Target, a YciI family protein: MFIVLIDYTAPVEEVDYLLADHAKWLDRHFGAGEFLAAGRRAPHSGCVIVTRPMPQVKLEAVLAANPIVQRRLAQFRIIEFNATRTAPELRLVNEALVV

Starting antibody Fv: VH: EVQLQQSGPELVQPGASVKISCKTSGYDFTEQSFHWVKQSHGKSLEWIGGIFARNDDTSYKQSFKDKATLTVDKSSSTAYMELNSLTSEDSAVYYCATEYGNYWGQGTLVTVSA VL: DILLTQSPAILSVSPGERVSFSCRASQSVLKYLHWFQQRINGSPRLLIEYASVLASGIPSRFSGSGSGTDFTLTINSVESEDIADYYCQQVLSDPYTFGSGTKLEIK

In silico complex, binder last:
Amino acid sequence: MFIVLIDYTAPVEEVDYLLADHAKWLDRHFGAGEFLAAGRRAPHSGCVIVTRPMPQVKLEAVLAANPIVQRRLAQFRIIEFNATRTAPELRLVNEALVV
Amino acid sequence: EVQLQQSGPELVQPGASVKISCKTSGYDFTEQSFHWVKQSHGKSLEWIGGIFARNDDTSYKQSFKDKATLTVDKSSSTAYMELNSLTSEDSAVYYCATEYGNYWGQGTLVTVSA
Amino acid sequence: DILLTQSPAILSVSPGERVSFSCRASQSVLKYLHWFQQRINGSPRLLIEYASVLASGIPSRFSGSGSGTDFTLTINSVESEDIADYYCQQVLSDPYTFGSGTKLEIK
């Protein structure tokens, strides 16, 4: 699984113009079954995304098309981890239960 | 495993409408996007449109905006495409597909009799 | 709309040969390009997603490469079951257009 940190590198006013496009991008990748959760970082410094397991090269391709990243108003960091303990709602991504 | 089961073949008269169903199983329907694709005999694949089941957000290729209507029924885990005002140009195989896992239905043949 | 040009229209090869399929986009699609196989009377089957990622259950003799506008699907050693039509699709921006396809024939 991955945690993706999208860090805004521009004033929030410039990023705000792209938030509708960013939301469409998020919905696209939720609908593709790639993202599990997304939300704002406090205080207004960016976005956090939790993803399903996938090849990192796929995730990098997905992230490169993010509207805010494409306009060079944000950068991303990727943190990989193995989800060996999960709440029941996330059982499908528990890597200790995968046969 | 995800399965997409489409409704059976349709033989219809010009001017009629047809509604094709695409029933899914295997995971959470409400977090899926569904796409519809047309394939005329001997021709390439043509994207018609897509729908996100959570919020009914839809998009269409411009040439299909007045031809096709995409809907979902969350209670039955079924996506639908309605084609209206059918002509012989609409005779084709129509596929539904998910973005989740990239599964495809078996296709639905629509034949518009002259 | 982003136009995808596939070439050649027909590839004819012998079993065991290496074959490459070309797809060129009219503008950059980054890595948002998928490859599909369609056997006669079958539904499309995803082979490669995001230019280079092998889809689940696809044999390792298939591979993809490219980014931007020029993309290649390769079968390292063609088998008789690979007789099919092959399509590229861009998924960066709607409409998510397909190429016209390349038919693979076995001599």
């Amino acid at each position: 699984m991955f945690i993706v940190l999208i860090d805004y590198t521009a004033p929030v006013e410039e990023v705000d113009y792209l938030l509708a496009d960013h939301a469409k991008w998020l919905d696209r990748h939720f609908g593709a079954g790639e993202f599990l959760a997304a939300g704002r970082r406090a205080p207004h410094s960016g976005c956090v995304i939790v993803t399903r397991p996938m090849p990192q090269v796929k995730l990098e391709a997905v992230l490169a098309a993010n509207p805010i990243v494409q306009r060079r108003l944000a950068q991303f960091r990727i943190i990989e981890f193995n989800a060996t303990r999960t709440a029941p709602e996330l059982r499908l991504v528990n890597e200790a239960l995968v046969v | 495993e995800v399965q997409l089961q489409q409704s059976g073949p349709e033989l219809v008269q010009p001017g009629a409408s047809v509604k094709i169903s695409c029933k899914t199983s295997g995971y959470d329907f409400t977090e899926q996007s569904f796409h519809w694709v047309k394939q005329s005999h001997g021709k390439s694949l043509e994207w018609i449109g897509g729908i996100f089941a959570r919020n009914d957000d839809t998009s269409y290729k411009q040439s299909f905006k007045d031809k096709a209507t995409l809907t979902v029924d969350k209670s039955s885990s079924t996506a639908y495409m309605e084609l209206n005002s059918l002509t012989s140009e609409d005779s084709a195989v129509y596929y539904c597909a998910t973005e989740y896992g990239n599964y495809w239905g078996q296709g639905t043949l629509v034949t518009v009799s002259a | 709309d982003i136009l995808l040009t596939q070439s050649p229209a027909i590839l004819s090869v012998s079993p065991g040969e290496r074959v490459s399929f070309s797809c060129r986009a009219s503008q950059s699609v980054l890595k948002y390009l998928h490859w599909f196989q369609q056997r006669i009377n079958g539904s499309p089957r995803l082979l490669i997603e995001y230019a280079s990622v092998l889809a689940s259950g696809i044999p390792s003799r298939f591979s993809g490469s490219g980014s931007g506008t020029d993309f290649t699907l390769t079968i390292n050693s063609v088998e008789s079951e690979d007789i099919a039509d092959y399509y590229c699709q861009q998924v960066l921006s709607d409409p998510y257009t397909f190429g016209s396809g390349t038919k693979l024939e076995i001599k």

The site spanned two helical stretches of the target, Lys24 to Ala32 and Val57 to Ala65, together with helical Gln70 and loop residues Gly33, Arg52 and Pro55. The heavy chain faced mainly the first stretch, and the light chain reached both. Binder residues carry the prefix H: (heavy) or L: (light), target residues carry none, and numbering is sequential along each chain. All structures were modeled, so every binding effect is a prediction rather than a measurement.

## Variant 1

H:Y100V replaced a CDR-H3 tyrosine that lay against Ala32, Gly33 and Arg52. All told, the variant was predicted to bind far more weakly than the starting baseline. No reliable pose emerged, perhaps because valine was too short to cover the same surface.

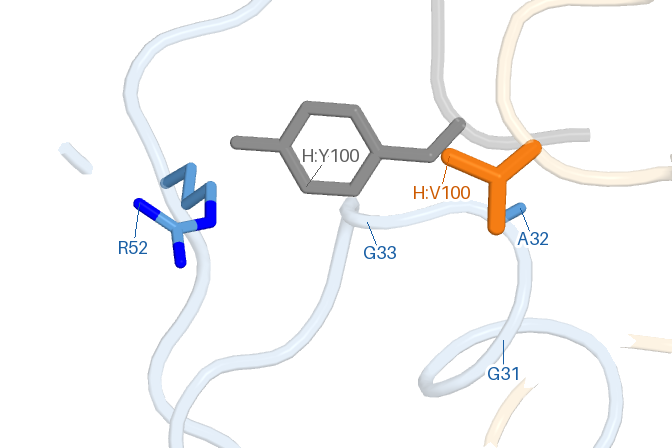
H:Y100V near Ala32, Gly33 and Arg52, with the old side chain gray, the new one orange and target residues blue. Dashes in these pictures mark polar contacts in a single prediction; only those that persist from model to model count as bonds in the text.

## Variant 2

L:Y32N, L:Y50N and L:Y96F replaced three tyrosines, hydrogen-bonded to His29, Glu34 and Arg28, respectively. The first two also covered the helix around Val62. The combination was predicted to impair binding severely. It could not be placed confidently; lost aromatic packing was a plausible cause, but no replacement was isolated.

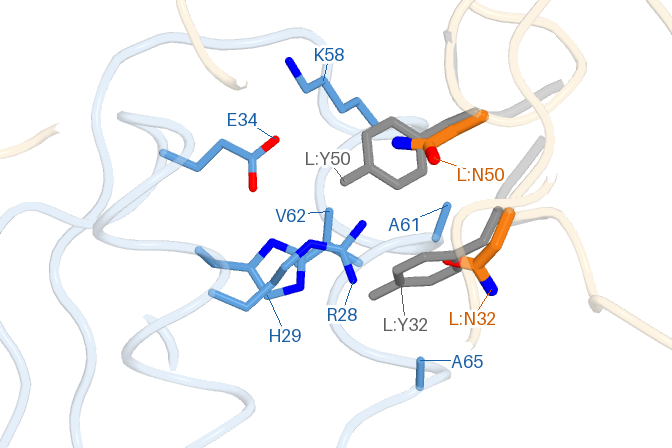
L:Y32N and L:Y50N overlaid on the baseline pose, near His29, Glu34 and Val62.

## Variant 3

H:S33I, H:F52R and H:Y100Q came together. H:Ser33 had shared a backbone hydrogen bond with Gly31, H:Phe52 had rested on Asp27, Phe30 and Gly31, and H:Tyr100 on Ala32, Gly33 and Arg52. Computationally, this binder bound far less favorably than the baseline. Its pose was uncertain, possibly because flexible polar side chains substituted poorly for flat rings over small target residues.

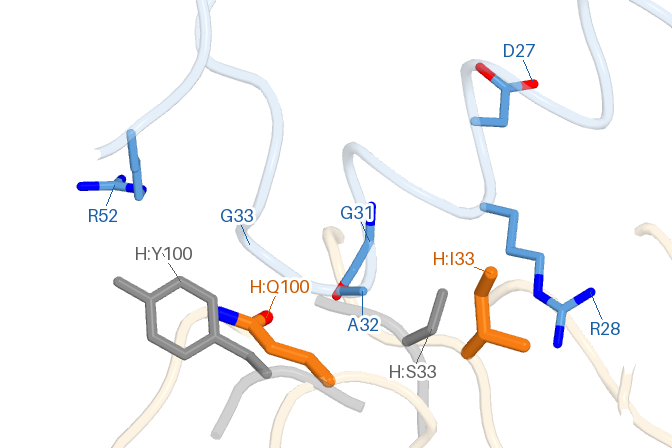
H:Y100Q and H:S33I near Gly31, Ala32 and Arg52.

## Variant 4

H:G101E, L:L30R and L:V91W altered a glycine that grazed Ala32, a leucine against Ala65 and a valine whose backbone hydrogen-bonded to Arg28. After these replacements, the binder was expected to bind much more loosely. No dependable contacts were obtained, and either added bulk or new charges could have been responsible.

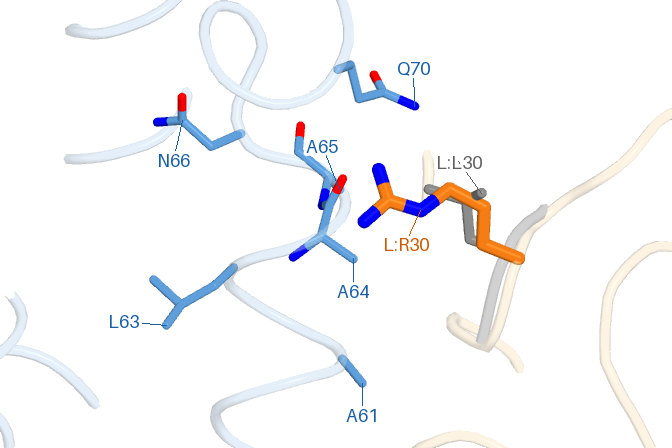
L:L30R overlaid on the baseline pose, near Ala64, Ala65 and Gln70.

## Variant 5

L:Y50E replaced the CDR-L2 tyrosine that hydrogen-bonded to Glu34 and lay across Lys58, Ala61 and Val62. Overall, the variant was expected to bind far more weakly than the baseline. It found no convincing pose. Glutamate presumably suited this largely nonpolar patch poorly, despite the nearby lysine.

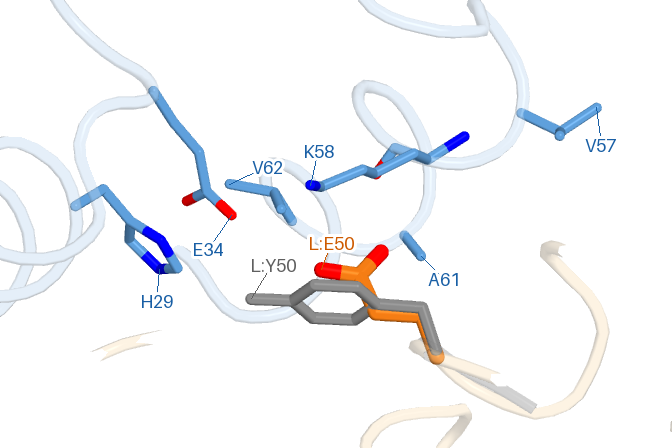
L:Y50E overlaid on the baseline pose, near Glu34, Lys58 and Val62.

## Variant 6

L:Y50Q put a neutral amide in place of the same ring over Lys58, Ala61 and Val62. It was predicted to impair binding greatly. The pose was again unresolved, suggesting that loss of the tyrosine, more than added charge, explained both results.

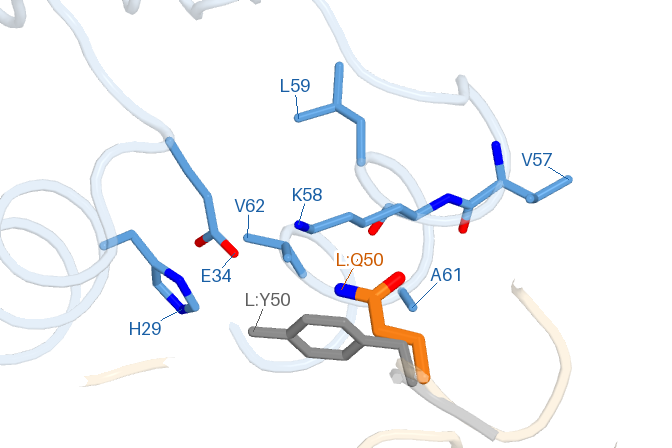
L:Y50Q overlaid on the baseline pose, near Lys58, Ala61 and Val62.

## Variant 7

H:E31N, H:F52R and L:L92Q were combined. H:Phe52 had covered Asp27, Phe30 and Gly31, whereas H:Glu31 only brushed Phe30 and Gly31, and L:Leu92 brushed Arg28 and Ala65. Computationally, binding was much less favorable than for the baseline. No trustworthy pose resulted. H:F52R removed the most substantial contact and was the likeliest cause, although it was not tested alone.

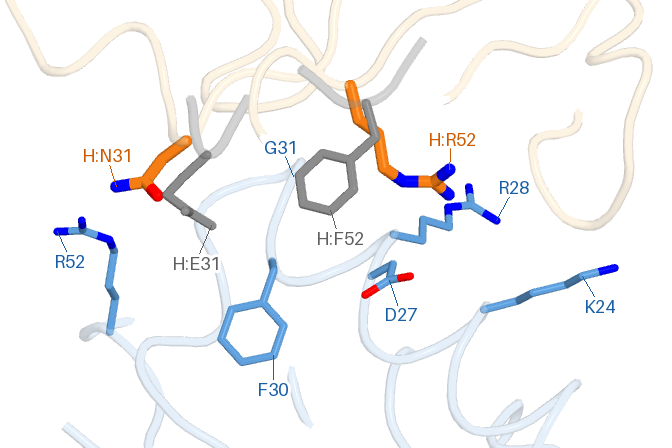
H:F52R and H:E31N near Asp27, Phe30 and Gly31.

## Variant 8

L:Y32E replaced a CDR-L1 tyrosine that contacted His29, Val62 and Ala65 and hydrogen-bonded to His29 and the Val62 backbone. After this replacement, the binder was predicted to bind more tightly, and it became the baseline.

L:Glu32 kept only the packing against Ala65. L:Leu92 also settled onto Ala65, while L:Lys31 eased away from Ala61. These contacts did not readily explain the gain, but the tyrosine's hydrogen bonds appeared dispensable.

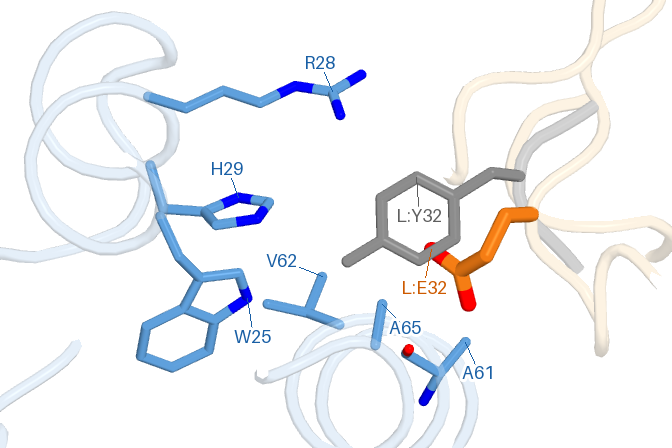
L:Y32E near His29, Val62 and Ala65.

## Variant 9

H:D57W and H:G101W replaced an aspartate close to the like-charged Asp27 and the glycine at the edge of Ala32. In sum, the variant was predicted to bind far more weakly than the new baseline. Its placement was unreliable; the bulk of two tryptophans may have outweighed any relief of repulsion.

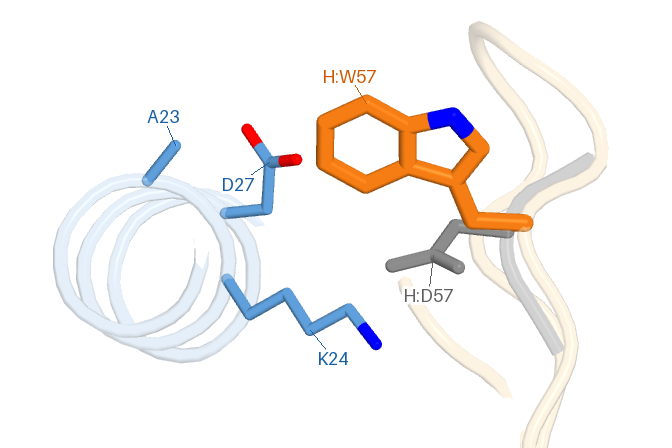
H:D57W overlaid on the baseline pose, near Ala23, Lys24 and Asp27.

## Variant 10

H:G101Y and L:Y96E changed the glycine skimming Ala32 and the CDR-L3 tyrosine resting on Arg28. The pair was expected to weaken binding sharply. No clear pose formed. Crowding in CDR-H3, loss of the ring against arginine, or both may have contributed.

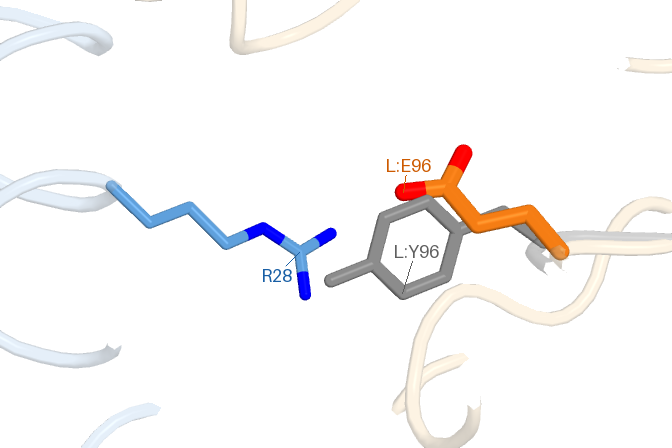
L:Y96E overlaid on the baseline pose, beside Arg28.

## Variant 11

H:S33Y and L:K31A replaced residues with only marginal contacts in the baseline, the serine with Asp27 and Gly31 and the lysine with Ala61. Computationally, this binder bound more favorably, and both replacements were carried forward.

H:Tyr33 packed against Asp27, Arg28 and Gly31, while L:Ala31 remained peripheral. Lys24 gained a salt bridge to H:Asp57 and hydrogen bonds to H:Ser59 and the H:Thr58 backbone. Meanwhile, L:Leu30 lost its packing with Gln70, and L:Val91 its backbone bond to Arg28. The ring plausibly filled unused space along the helix, though the two replacements were not separated.

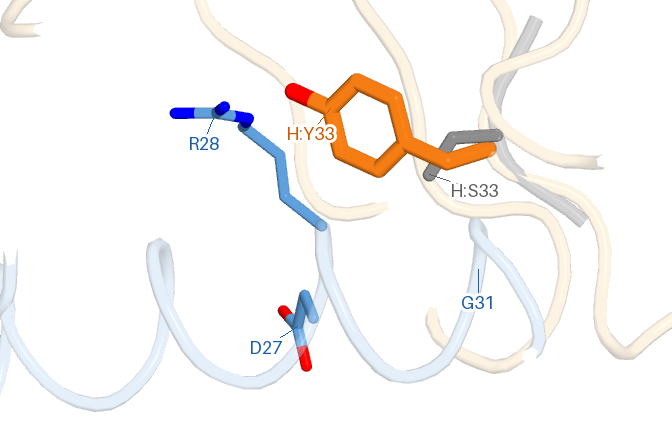
H:S33Y near Asp27, Arg28 and Gly31.

## Variant 12

L:E32F, L:E49W and L:Y50E all faced the second helical stretch. L:Glu32 had touched Ala61 and Ala65, framework residue L:Glu49 had formed a salt bridge with Lys58, and L:Tyr50 had covered Lys58, Ala61 and Val62. With these replacements, the binder was predicted to bind far more loosely. It lacked a credible pose. L:Y50E had been damaging alone and might have sufficed here.

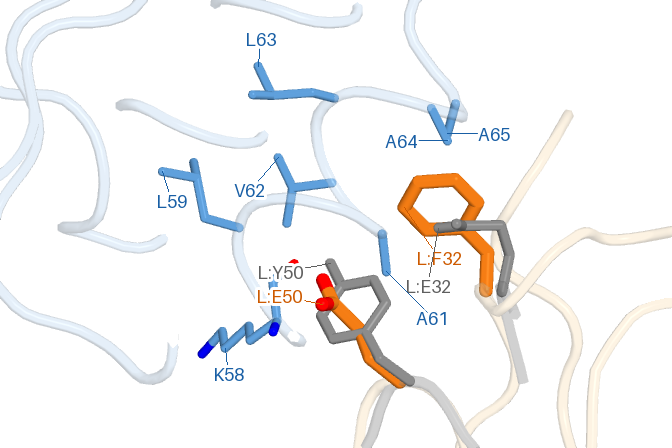
L:Y50E and L:E32F overlaid on the baseline pose, near Lys58, Ala61 and Ala65.

## Variant 13

H:Y33H and L:V53W replaced the tyrosine over Asp27, Arg28 and Gly31 and a CDR-L2 valine against Lys58. All told, modeled binding was far weaker than for the baseline.

H:His33 retained Asp27 and Arg28 but not Gly31, and L:Trp53 met Pro55 and Val57 instead of Lys58. Hydrogen bonds from H:Asn55 to Asp27 and from the H:Thr58 backbone to Lys24 disappeared. New contacts, including a salt bridge between H:Arg54 and Asp27, apparently did not compensate, and either replacement could have disturbed the fit.

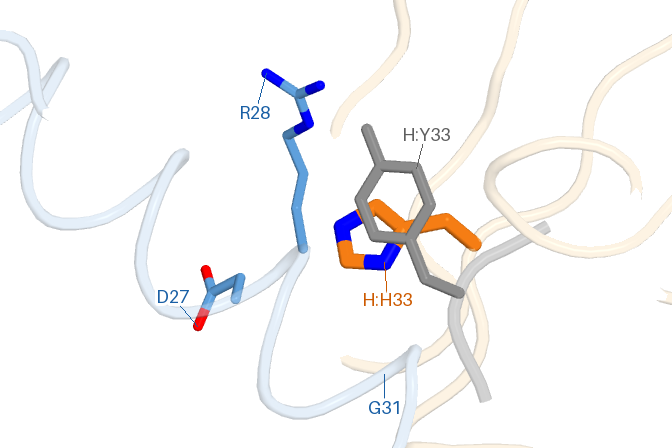
H:Y33H near Asp27, Arg28 and Gly31.

## Variant 14

H:Y33Q, L:E49G and L:Y50I replaced the ring over Arg28 and Gly31, the salt-bridge partner of Lys58, and the ring over Ala61 and Val62. Together they were predicted to cause a large loss of binding. The pose could not be established, perhaps because contacts with both helical stretches were removed at once.

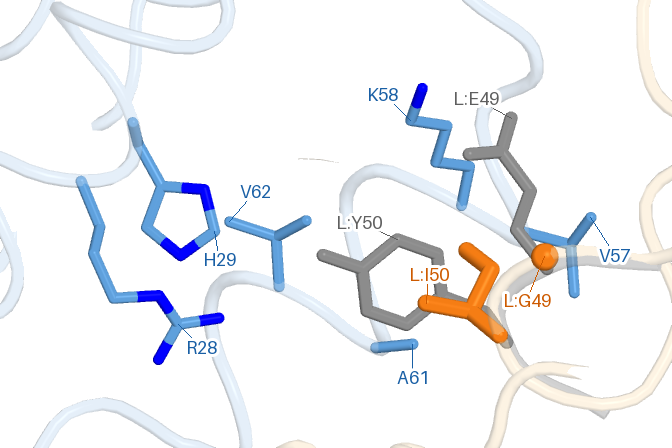
L:Y50I and L:E49G overlaid on the baseline pose, near Lys58, Ala61 and Val62.

## Variant 15

H:E99M, H:G101K and L:A55E came together. H:Glu99 had formed a salt bridge with Arg28 and touched Ala32, while the other two positions had no persistent target contact. Computationally, the binder compared favorably with the baseline, and all three replacements were kept.

H:Met99 lay against Arg28 and Ala32, H:Lys101 grazed Ala32, and L:Glu55 made no lasting contact. The backbone hydrogen bond with Gly31 passed from H:Tyr100 to H:Tyr33. Nonpolar packing may have made up for the salt bridge at a lower cost in shedding water, but no single replacement could be credited.

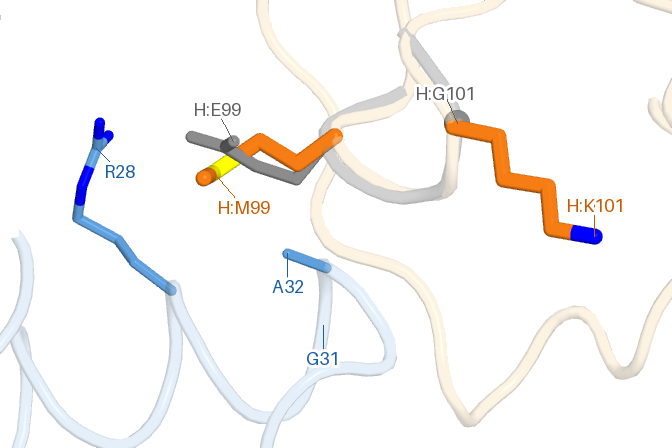
H:E99M and H:G101K near Arg28, Gly31 and Ala32.

## Final design and target preferences

Variant 15 was the best overall and was predicted to bind far better than the start, with a confidently modeled interface. It carried H:S33Y, H:E99M, H:G101K, L:K31A, L:Y32E and L:A55E.

Final sequence: VH: EVQLQQSGPELVQPGASVKISCKTSGYDFTEQYFHWVKQSHGKSLEWIGGIFARNDDTSYKQSFKDKATLTVDKSSSTAYMELNSLTSEDSAVYYCATMYKNYWGQGTLVTVSA VL: DILLTQSPAILSVSPGERVSFSCRASQSVLAELHWFQQRINGSPRLLIEYASVLESGIPSRFSGSGSGTDFTLTINSVESEDIADYYCQQVLSDPYTFGSGTKLEIK

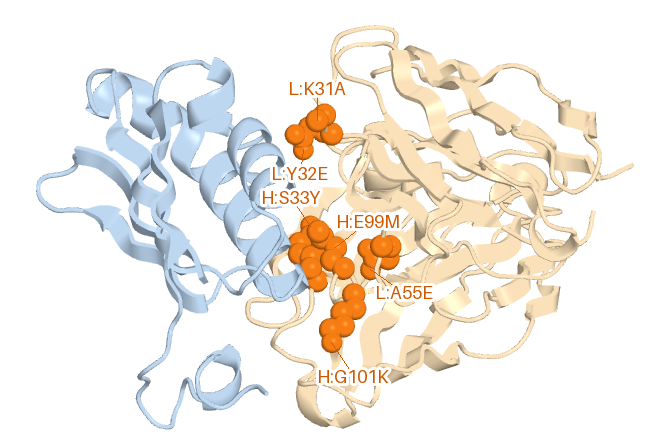
The final complex, with the target pale blue, the binder pale orange and side chains differing from the start as orange spheres.

Along the first helical stretch and its adjoining loop, the predictions favored aromatic coverage: H:Tyr33 on Arg28 and Gly31, H:Phe52 on Asp27, Phe30 and Gly31, H:Tyr100 on Gly33, and L:Tyr96 on Arg28. H:Met99 added flexible nonpolar packing. Polar CDR-H2 residues completed this side, with H:Asn55 engaging Asp27 and H:Asp57, H:Ser59 and the H:Thr58 backbone engaging Lys24.

On the second stretch, the favored design kept the L:Tyr50 ring, with acidic L:Glu49 and compact L:Val53 beside Lys58, and L:Leu30 and L:Leu92 against Ala64 and Ala65, respectively. Glutamate was preferred to tyrosine at L:32.

The predictions argued most directly against trading L:Tyr50 for a polar, nonaromatic side chain or shortening H:Tyr100 to valine. Arginine at H:52, smaller substitutes for H:Tyr33 and aromatics at H:101 were also disfavored, although only in combination with other replacements.